Target, a bacterial small GTP-binding protein: MIQKKICLLGGFAVGKTSLVRRFITDMFSEQYHTTIGVTIEKKTLLVADQDVTLMIWDLYGEDDFQKMRESYLRGSSGYILVADGMRRSTLDTAEALHRLAQATLGPVPFVLIVNKVDQVKEWEIDDATLARLRQQGWLVFTGSAKTGDGVPELFMQLTQTLLAAA

Starting binder, a nanobody numbered sequentially along its chain: QVQLAETGGGLVQPGGARTLSCAASESLRSIQAMGWYRQAPGKPRELVAEIGLFGYTYYGDSLKGRFTISRDNAANTVNLQMNNLAPEDTALYYCNAKTYRGRRAQMYWGQGTQVTVSS

The predicted pose of the binder on its target:
């Protein structure tokens, strides 16, 4: 039995919890919740002929990350950076959280998803910015917790990456 | 170490089509993402297309929907179908692979294959 801890990292209201809910339940909730503390969800995937159980940690409380950084991140095999495509600054926040995660965990696999691709009219992140990250070696997805676009691929791809890194 | 071999380059007439192929020295199932970049003389290298293990694809803005990336796990190749080629598509096309060795991300590049669109 293979178990892997992953953490979601992202700024305010980028849709972290909605992404997890979409992946776990295959449905989108339009309810938004502010959570103090950590929620842990698990799901078993079949990847590369192996059953892998993801232990998905989601911290939702802006002030708590700095205080809980070590305990939240400790033991993580990888993480998901989440940005909101309608708000360019959330990508800056994701990049800052990436640096903090690297400082805490050292090199572990990660992926970036730019959420809310269903809102193309209000999209703020240009393709050149995402292309730069890809050229640096980042695995970058665009998707939507609301429509499901990119969500299965994100989790399947991360899971295989965790297996390759083990 | 992943070695990448591009094929399919050459001279093509404007409006023509061409398929580039990139063979990898390891199973595509062990490579997290593969893609194509290109570099024209005097210009920076640019991302053309990228494909992940589970079918996620990305295309650069300059393609205008003319190119399609695909993977063939049985042949162990990633292919770039290029249609309606124009002189501005003349470039050296590089295959790229992203993988992990242990916990470290690695990128590998092919030697490149030249596509020349002649007037």
């Amino acid at each position: 039995m293979i178990q892997k801890k992953i953490c979601l990292l992202g700024g305010f209201a980028v849709g972290k919890t909605s992404l997890v809910r979409r992946f776990i339940t295959d449905m989108f909730s339009e309810q938004y919740h502010t959570t103090i503390g950590v929620t842990i969800e698990k799901k078993t995937l079949l990847v590369a002929d192996q059953d892998v159980t993801l232990m998905i940690w989601d911290l939702y409380g802006e002030d708590d990350f700095q205080k809980m950084r070590e305990s939240y991140l400790r033991g993580s095999s990888g993480y998901i950076l989440v940005a909101d495509g309608m708000r360019r600054s959330t990508l800056d926040t994701a990049e800052a959280l990436h640096r903090l995660a690297q400082a805490t965990l050292g090199p572990v696999p990660f992926v970036l998803i730019v959420n809310k691709v269903d809102q193309v009219k209000e999209w703020e992140i240009d393709d050149a910015t995402l292309a730069r990250l890809r050229q640096q070696g980042w695995l970058v997805f665009t998707g939507s917790a609301k429509t499901g676009d990119g969500v299965p691929e994100l989790f399947m791809q991360l899971t295989q990456t965790l297996l390759a890194a083990a | 170490q992943v070695q990448l071999a591009e094929t399919g380059g050459g001279l093509v007439q404007p409006g023509g089509a061409r398929t580039l192929s990139c063979a990898a020295s390891e199973s595509l199932r062990s490579i997290q993402a593969m893609g194509w970049y290109r570099q024209a003389p005097g210009k920076p290298r640019e991302l053309v297309a990228e494909i992940g293990l589970f079918g996620y694809t990305y295309y650069g803005d300059s393609l205008k929907g003319r190119f399609t990336i695909s993977r063939d796990n049985a042949a162990n190749t990633v292919n770039l179908q290029m249609n309606n080629l124009a002189p501005e598509d003349t470039a050296l096309y590089y295959c790229n692979a992203k993988t992990y060795r242990g916990r470290r991300a690695q990128m590998y590049w092919g030697q490149g294959t030249q596509v020349t669109v002649s007037s």

The site spans the target's strand from Leu139 to Thr142, the helices carrying Arg134 and Gln157, and the loop around Pro107. The binder reaches it with all three CDR loops and several framework residues. All structures and binding outcomes here are computed, not measured. Each round mutates the template, the best design so far.

Round 1 makes Arg29→Ser in CDR1 and Arg104→Ile in CDR3. Arg29 grazes the target's Gln160, and Arg104 has no steady partner. For this variant, the predicted strength of binding grows, and it becomes the template. Ser29 still grazes Gln160, and Ile104 brushes the target's Pro107. Such faint contacts explain little, and neither mutation can be credited alone.

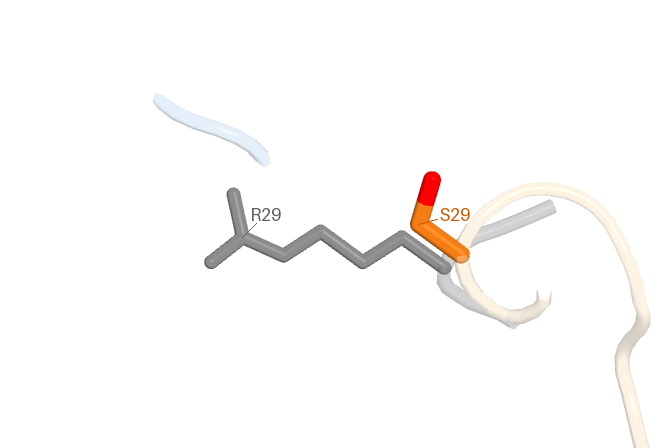
Arg29→Ser, with the old side chain gray and the new one orange; target residues are blue in the close-ups, but none is near enough to appear here. Only one of the repeated predictions is pictured each time, with dashes for its possible hydrogen bonds; a bond that most other predictions lack is treated as absent in the text.

Round 2 makes Leu53→Arg and Tyr56→Leu in CDR2. Leu53 lies against the target's Gln160 and hydrogen-bonds through its backbone to Gln157, while Tyr56 rests on the target's Phe141. The variant is predicted to leave the binder far less able to bind. No reliable docking emerges, so new contacts cannot be read and either mutation could be responsible.

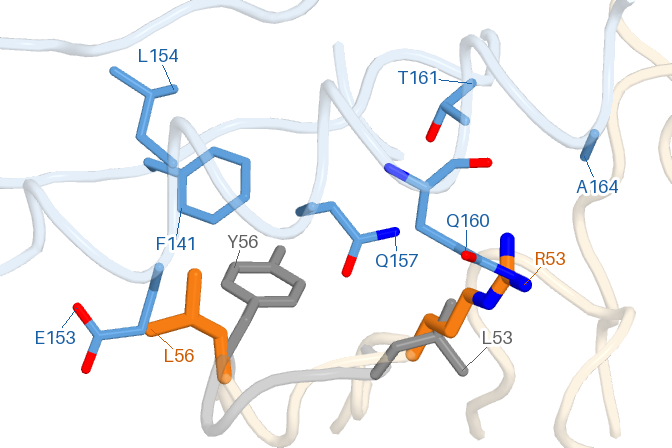
Leu53→Arg and Tyr56→Leu laid onto the template's pose, near target Phe141, Gln157 and Gln160.

Round 3 makes Tyr56→Asn alone, replacing the ring beside the target's Phe141. Following this mutation, the modelled complex is far less stable, with no dependable placement of the binder. In this template, a short polar side chain probably leaves too little nonpolar surface against Phe141.

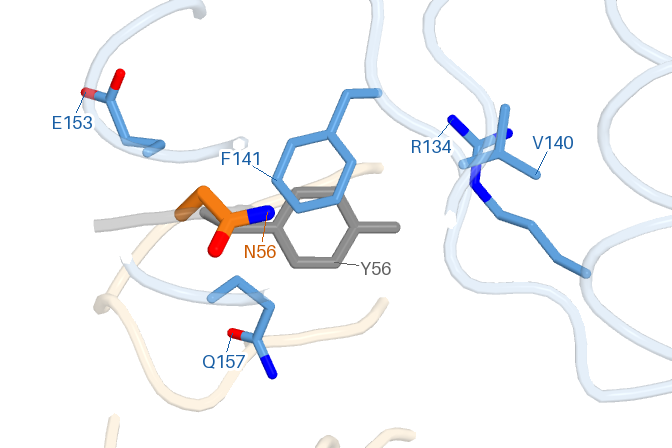
Tyr56→Asn laid onto the template's pose, near target Phe141 and Glu153.

Round 4 makes Leu53→Arg alone, at the contact with the target's Gln157 and Gln160. Note: it is expected to weaken the complex greatly. The binder's position becomes uncertain. Arginine could in principle keep the backbone hydrogen bond, so its length or charge is the likelier problem.

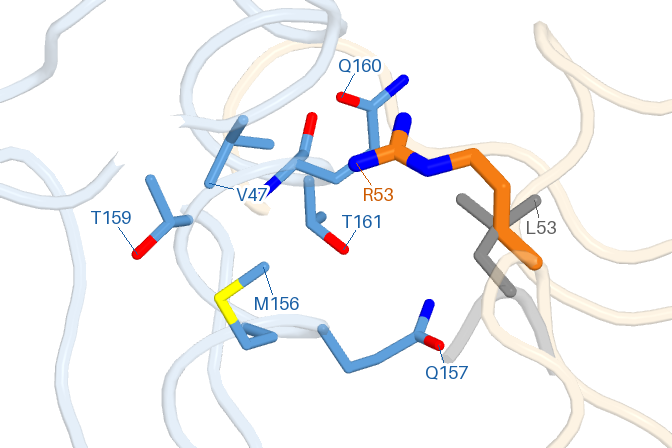
Leu53→Arg laid onto the template's pose, near target Met156, Gln157 and Gln160.

Round 5 pairs Tyr58→His in CDR2 with Lys98→Met in CDR3. Tyr58 hydrogen-bonds to the target's Asp127 and leans on Arg134. Lys98 sits against the target's Gly137 and hydrogen-bonds to the backbone of Arg134 and Trp138. The result is a large loss of predicted affinity, without a trustworthy docking. Methionine lacks the amine that serves those backbone oxygens, though His58 may also contribute.

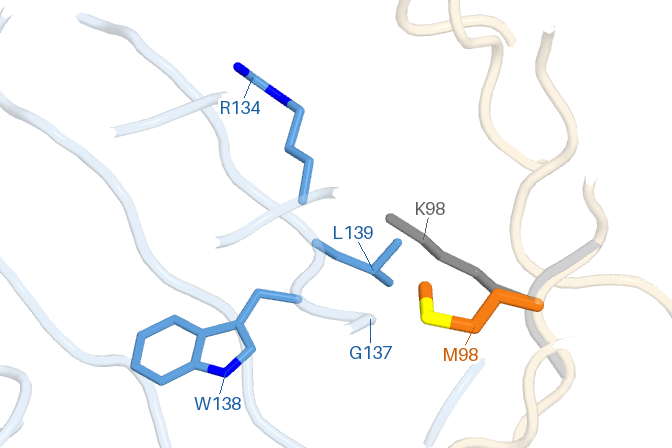
Lys98→Met laid onto the template's pose, near target Arg134, Gly137 and Trp138.

Round 6 makes Tyr58→Glu, at the residue touching the target's Asp127 and Arg134. Against the target, this form is predicted to perform far worse than the template and finds no settled orientation. Glutamate might pair with Arg134, but losing the ring and bringing negative charge near Asp127 probably outweigh that.

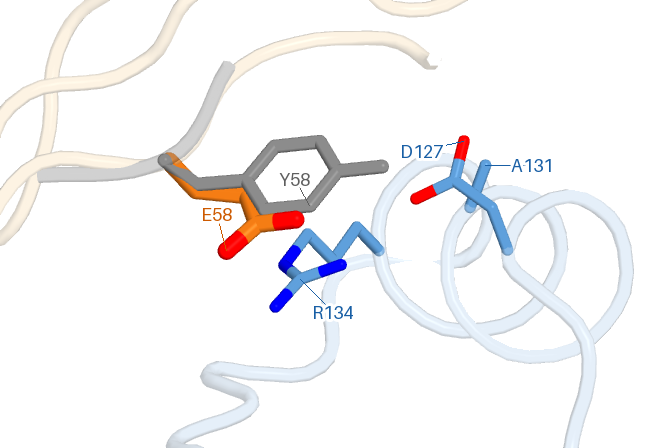
Tyr58→Glu laid onto the template's pose, near target Asp127, Ala131 and Arg134.

Round 7 makes Lys98→Trp and Arg103→Met in CDR3. Lys98 hydrogen-bonds to the target backbone at Arg134 and Trp138, and Arg103 does so at Leu105 and Pro107. For this variant, the computed strength of binding shrinks sharply, and the arrangement is unresolved. Removing two charged donors from exposed backbone oxygens is a plausible cause, as is tryptophan's bulk.

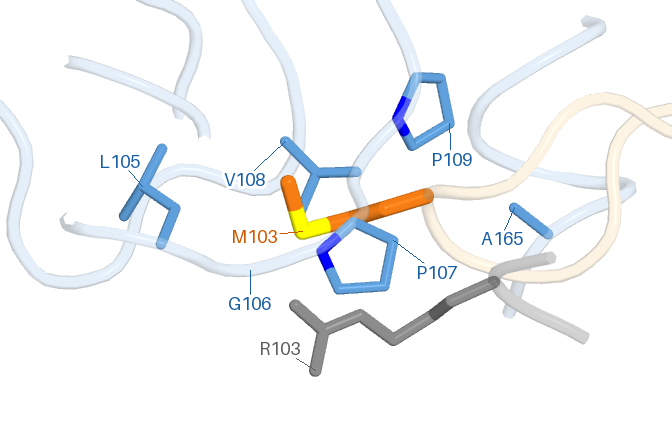
Arg103→Met laid onto the template's pose, near target Leu105, Pro107 and Ala165.

Round 8 combines Tyr56→Phe, beside the target's Phe141, with Arg103→Leu, at the hydrogen bonds to its Leu105 and Pro107. The variant is predicted to leave the binder much less able to bind, with no credible docking. The ring at 56 survives, so the missing hydroxyl, the missing arginine or both may matter.

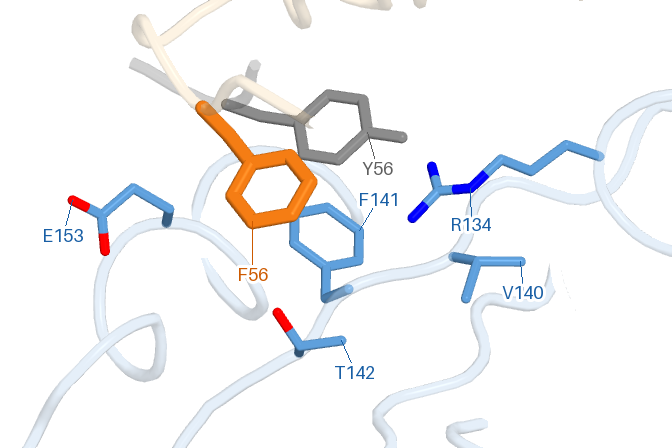
Tyr56→Phe, near target Phe141, Thr142 and Glu153.

Round 9 makes Phe54→Asn and Tyr56→Met in CDR2. Phe54 covers the target's Met156, Gln157 and Gln160, and Tyr56 meets its Phe141. Following these mutations, the modelled complex is far less stable and poorly defined. Losing two rings at once probably strips away much of the loop's contact surface.

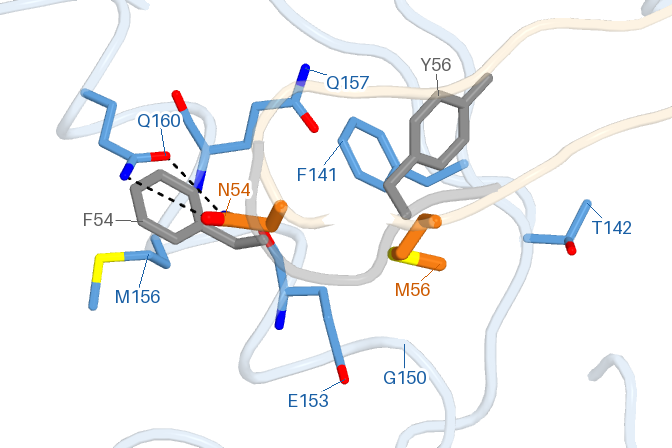
Phe54→Asn and Tyr56→Met, near target Phe141, Met156, Gln157 and Gln160.

Round 10 makes Phe54→Leu, over the same target helix, and Met107→Gln in CDR3, where methionine lies along the target's Gln135, Gln136 and Gly137. Note: the pair is expected to weaken the complex severely. The binder has no convincing placement. Leucine may cover the helix less well than a flat ring, but the polar Gln107 could equally be responsible.

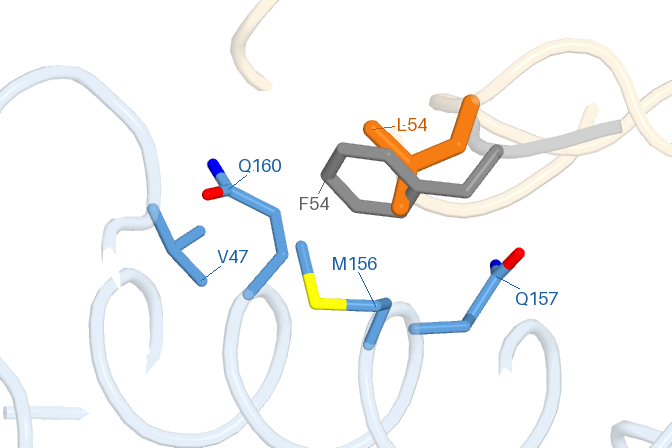
Phe54→Leu, near target Val47, Met156, Gln157 and Gln160.

Round 11 makes Gly52→Phe in CDR2, where glycine only skims the target's Gln157. The result is a large gain in predicted affinity, and the variant becomes the template. Phe52 contacts the target's Leu139, Phe141 and Gln157, apparently filling a largely hydrophobic space that glycine leaves empty. Elsewhere, the binder's Arg45 gains a backbone hydrogen bond to Gln135 and Tyr58 reaches Thr142, while Tyr37 loses its bond to the Arg134 backbone.

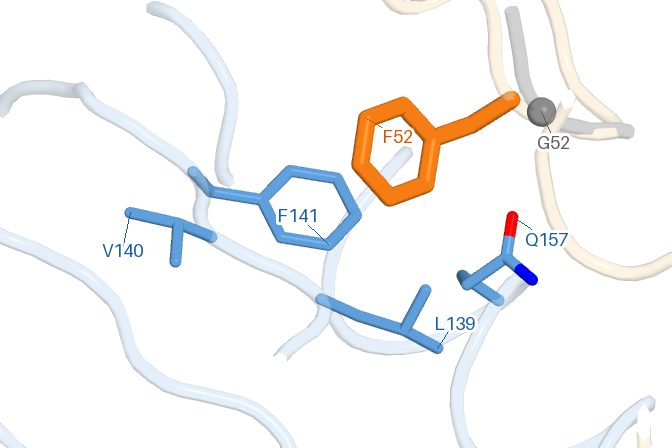
Gly52→Phe, near target Leu139, Val140, Phe141 and Gln157.

Round 12 makes Ala33→Val in CDR1 and Phe52→Trp. Ala33 just reaches the target's Leu139, and Phe52 meets Leu139, Phe141 and Gln157. This form is predicted to perform on a par with the template, which stays. Val33 settles against Leu139, and Trp52 touches the target's Val111, Leu139, Val140, Phe141 and Leu154. Other contacts shift, and the binder's Lys98 loses its hydrogen bond to Trp138, so the extra burial may be offset by disturbance nearby.

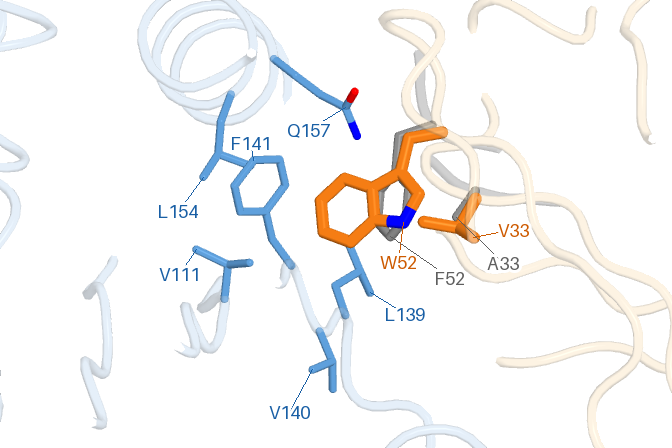
Ala33→Val and Phe52→Trp, near target Val111, Leu139, Phe141 and Leu154.

Round 13 makes Arg103→Leu and Ile104→Phe. Both old residues touch the target's Pro107, and Arg103 hydrogen-bonds to the backbone there and at Leu105. For this variant, the predicted strength of binding shrinks. Both new side chains still meet Pro107, but the hydrogen bonds vanish and the binder's Leu53 loses its packing against Gln157. The lost bonds are a likely cause, although Phe104 is not tested separately.

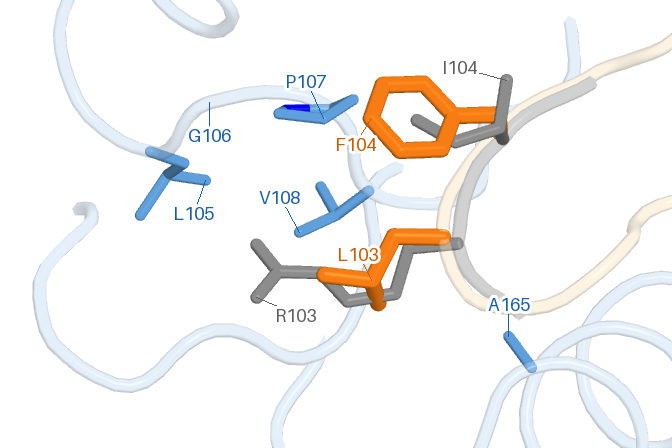
Arg103→Leu and Ile104→Phe, near target Leu105, Pro107 and Ala165.

Round 14 makes Gln32→His in CDR1 and Gly102→Pro in CDR3. Gln32 touches the target's Leu139 and Thr161 and hydrogen-bonds to Gln160 and, through its backbone, to Gln157. Gly102 brushes the target's Ala164 and Ala165. The variant is predicted to leave the binder far less able to bind, and its docking is unreliable. Histidine may fit glutamine's place poorly, or proline may distort CDR3.

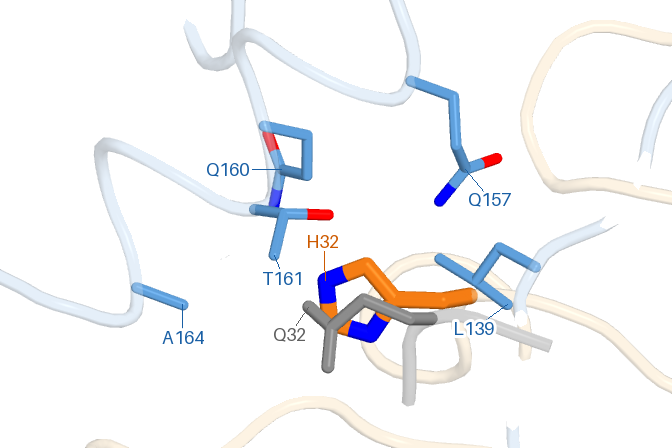
Gln32→His, near target Leu139, Gln157, Gln160 and Thr161.

Round 15 makes Phe52→Leu and Tyr56→Asn. Phe52 contacts the target's Leu139, Phe141 and Gln157. Tyr56 now touches its Phe141, Gly150 and Glu153 and hydrogen-bonds to Thr142. Following these mutations, the modelled complex is more stable, and the variant becomes the template. Leu52 keeps Phe141, while Asn56 keeps Phe141 and Glu153. The binder's Ser29 gains a backbone hydrogen bond to Gln160 and Tyr37 bonds to the backbone of Arg134 and Gln135, though Leu47 and Leu53 give up some packing. Smaller side chains may let the binder reseat. Asn56 is very costly in round 3, so it seems tolerable once a hydrophobic residue at 52 covers Phe141.

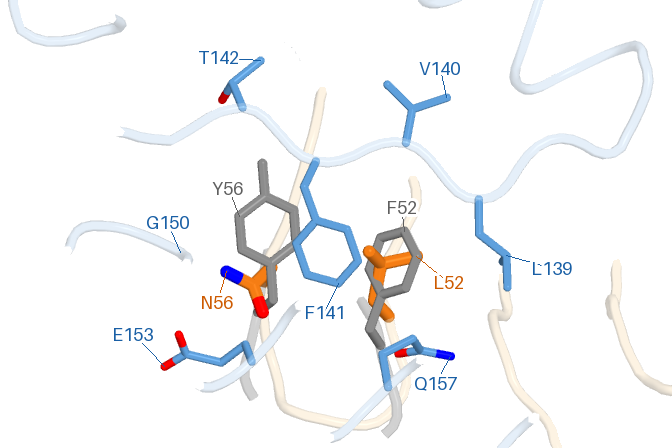
Phe52→Leu and Tyr56→Asn, near target Leu139, Phe141, Thr142 and Glu153.

This is the best design overall, predicted to bind far better than the start. It carries Arg29→Ser, Gly52→Leu, Tyr56→Asn and Arg104→Ile.

Final sequence: QVQLAETGGGLVQPGGARTLSCAASESLSSIQAMGWYRQAPGKPRELVAEILLFGNTYYGDSLKGRFTISRDNAANTVNLQMNNLAPEDTALYYCNAKTYRGRIAQMYWGQGTQVTVSS

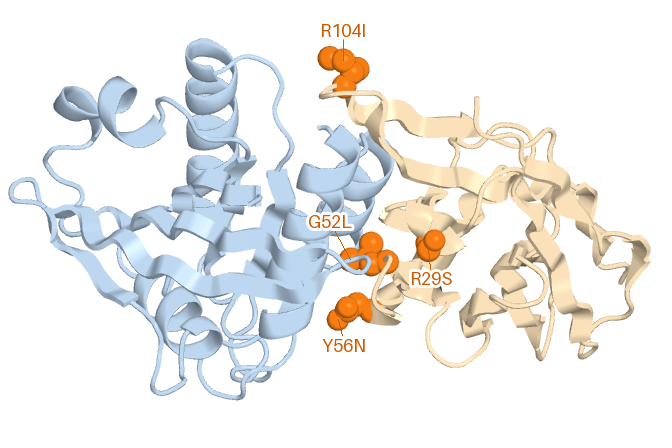
The final complex, with the target pale blue, the binder pale orange and side chains that differ from the start as orange spheres.

The predictions favor a hydrophobic side chain at binder position 52, against the target's Phe141. Phenylalanine gives the clearest single gain, leucine serves alongside Asn56, and tryptophan with Val33 adds nothing overall. While 52 is glycine, every variant that replaces Tyr56 fares badly.

They also favor keeping Leu53 and Phe54 on the target's Gln157 helix, Tyr58 beside its Arg134, and the donors Lys98 and Arg103 facing its backbone oxygens. The support for Phe54, Lys98 and Arg103 comes only from paired mutations, as does that for Gln32 and Met107. The binder's Glu50 salt bridge to Arg134 and its Tyr100 contacts are present in both the starting and final designs but go untested. The changes to avoid are arginine at 53, glutamate at 58 and, less certainly, nonpolar replacements for the donors at 98 and 103.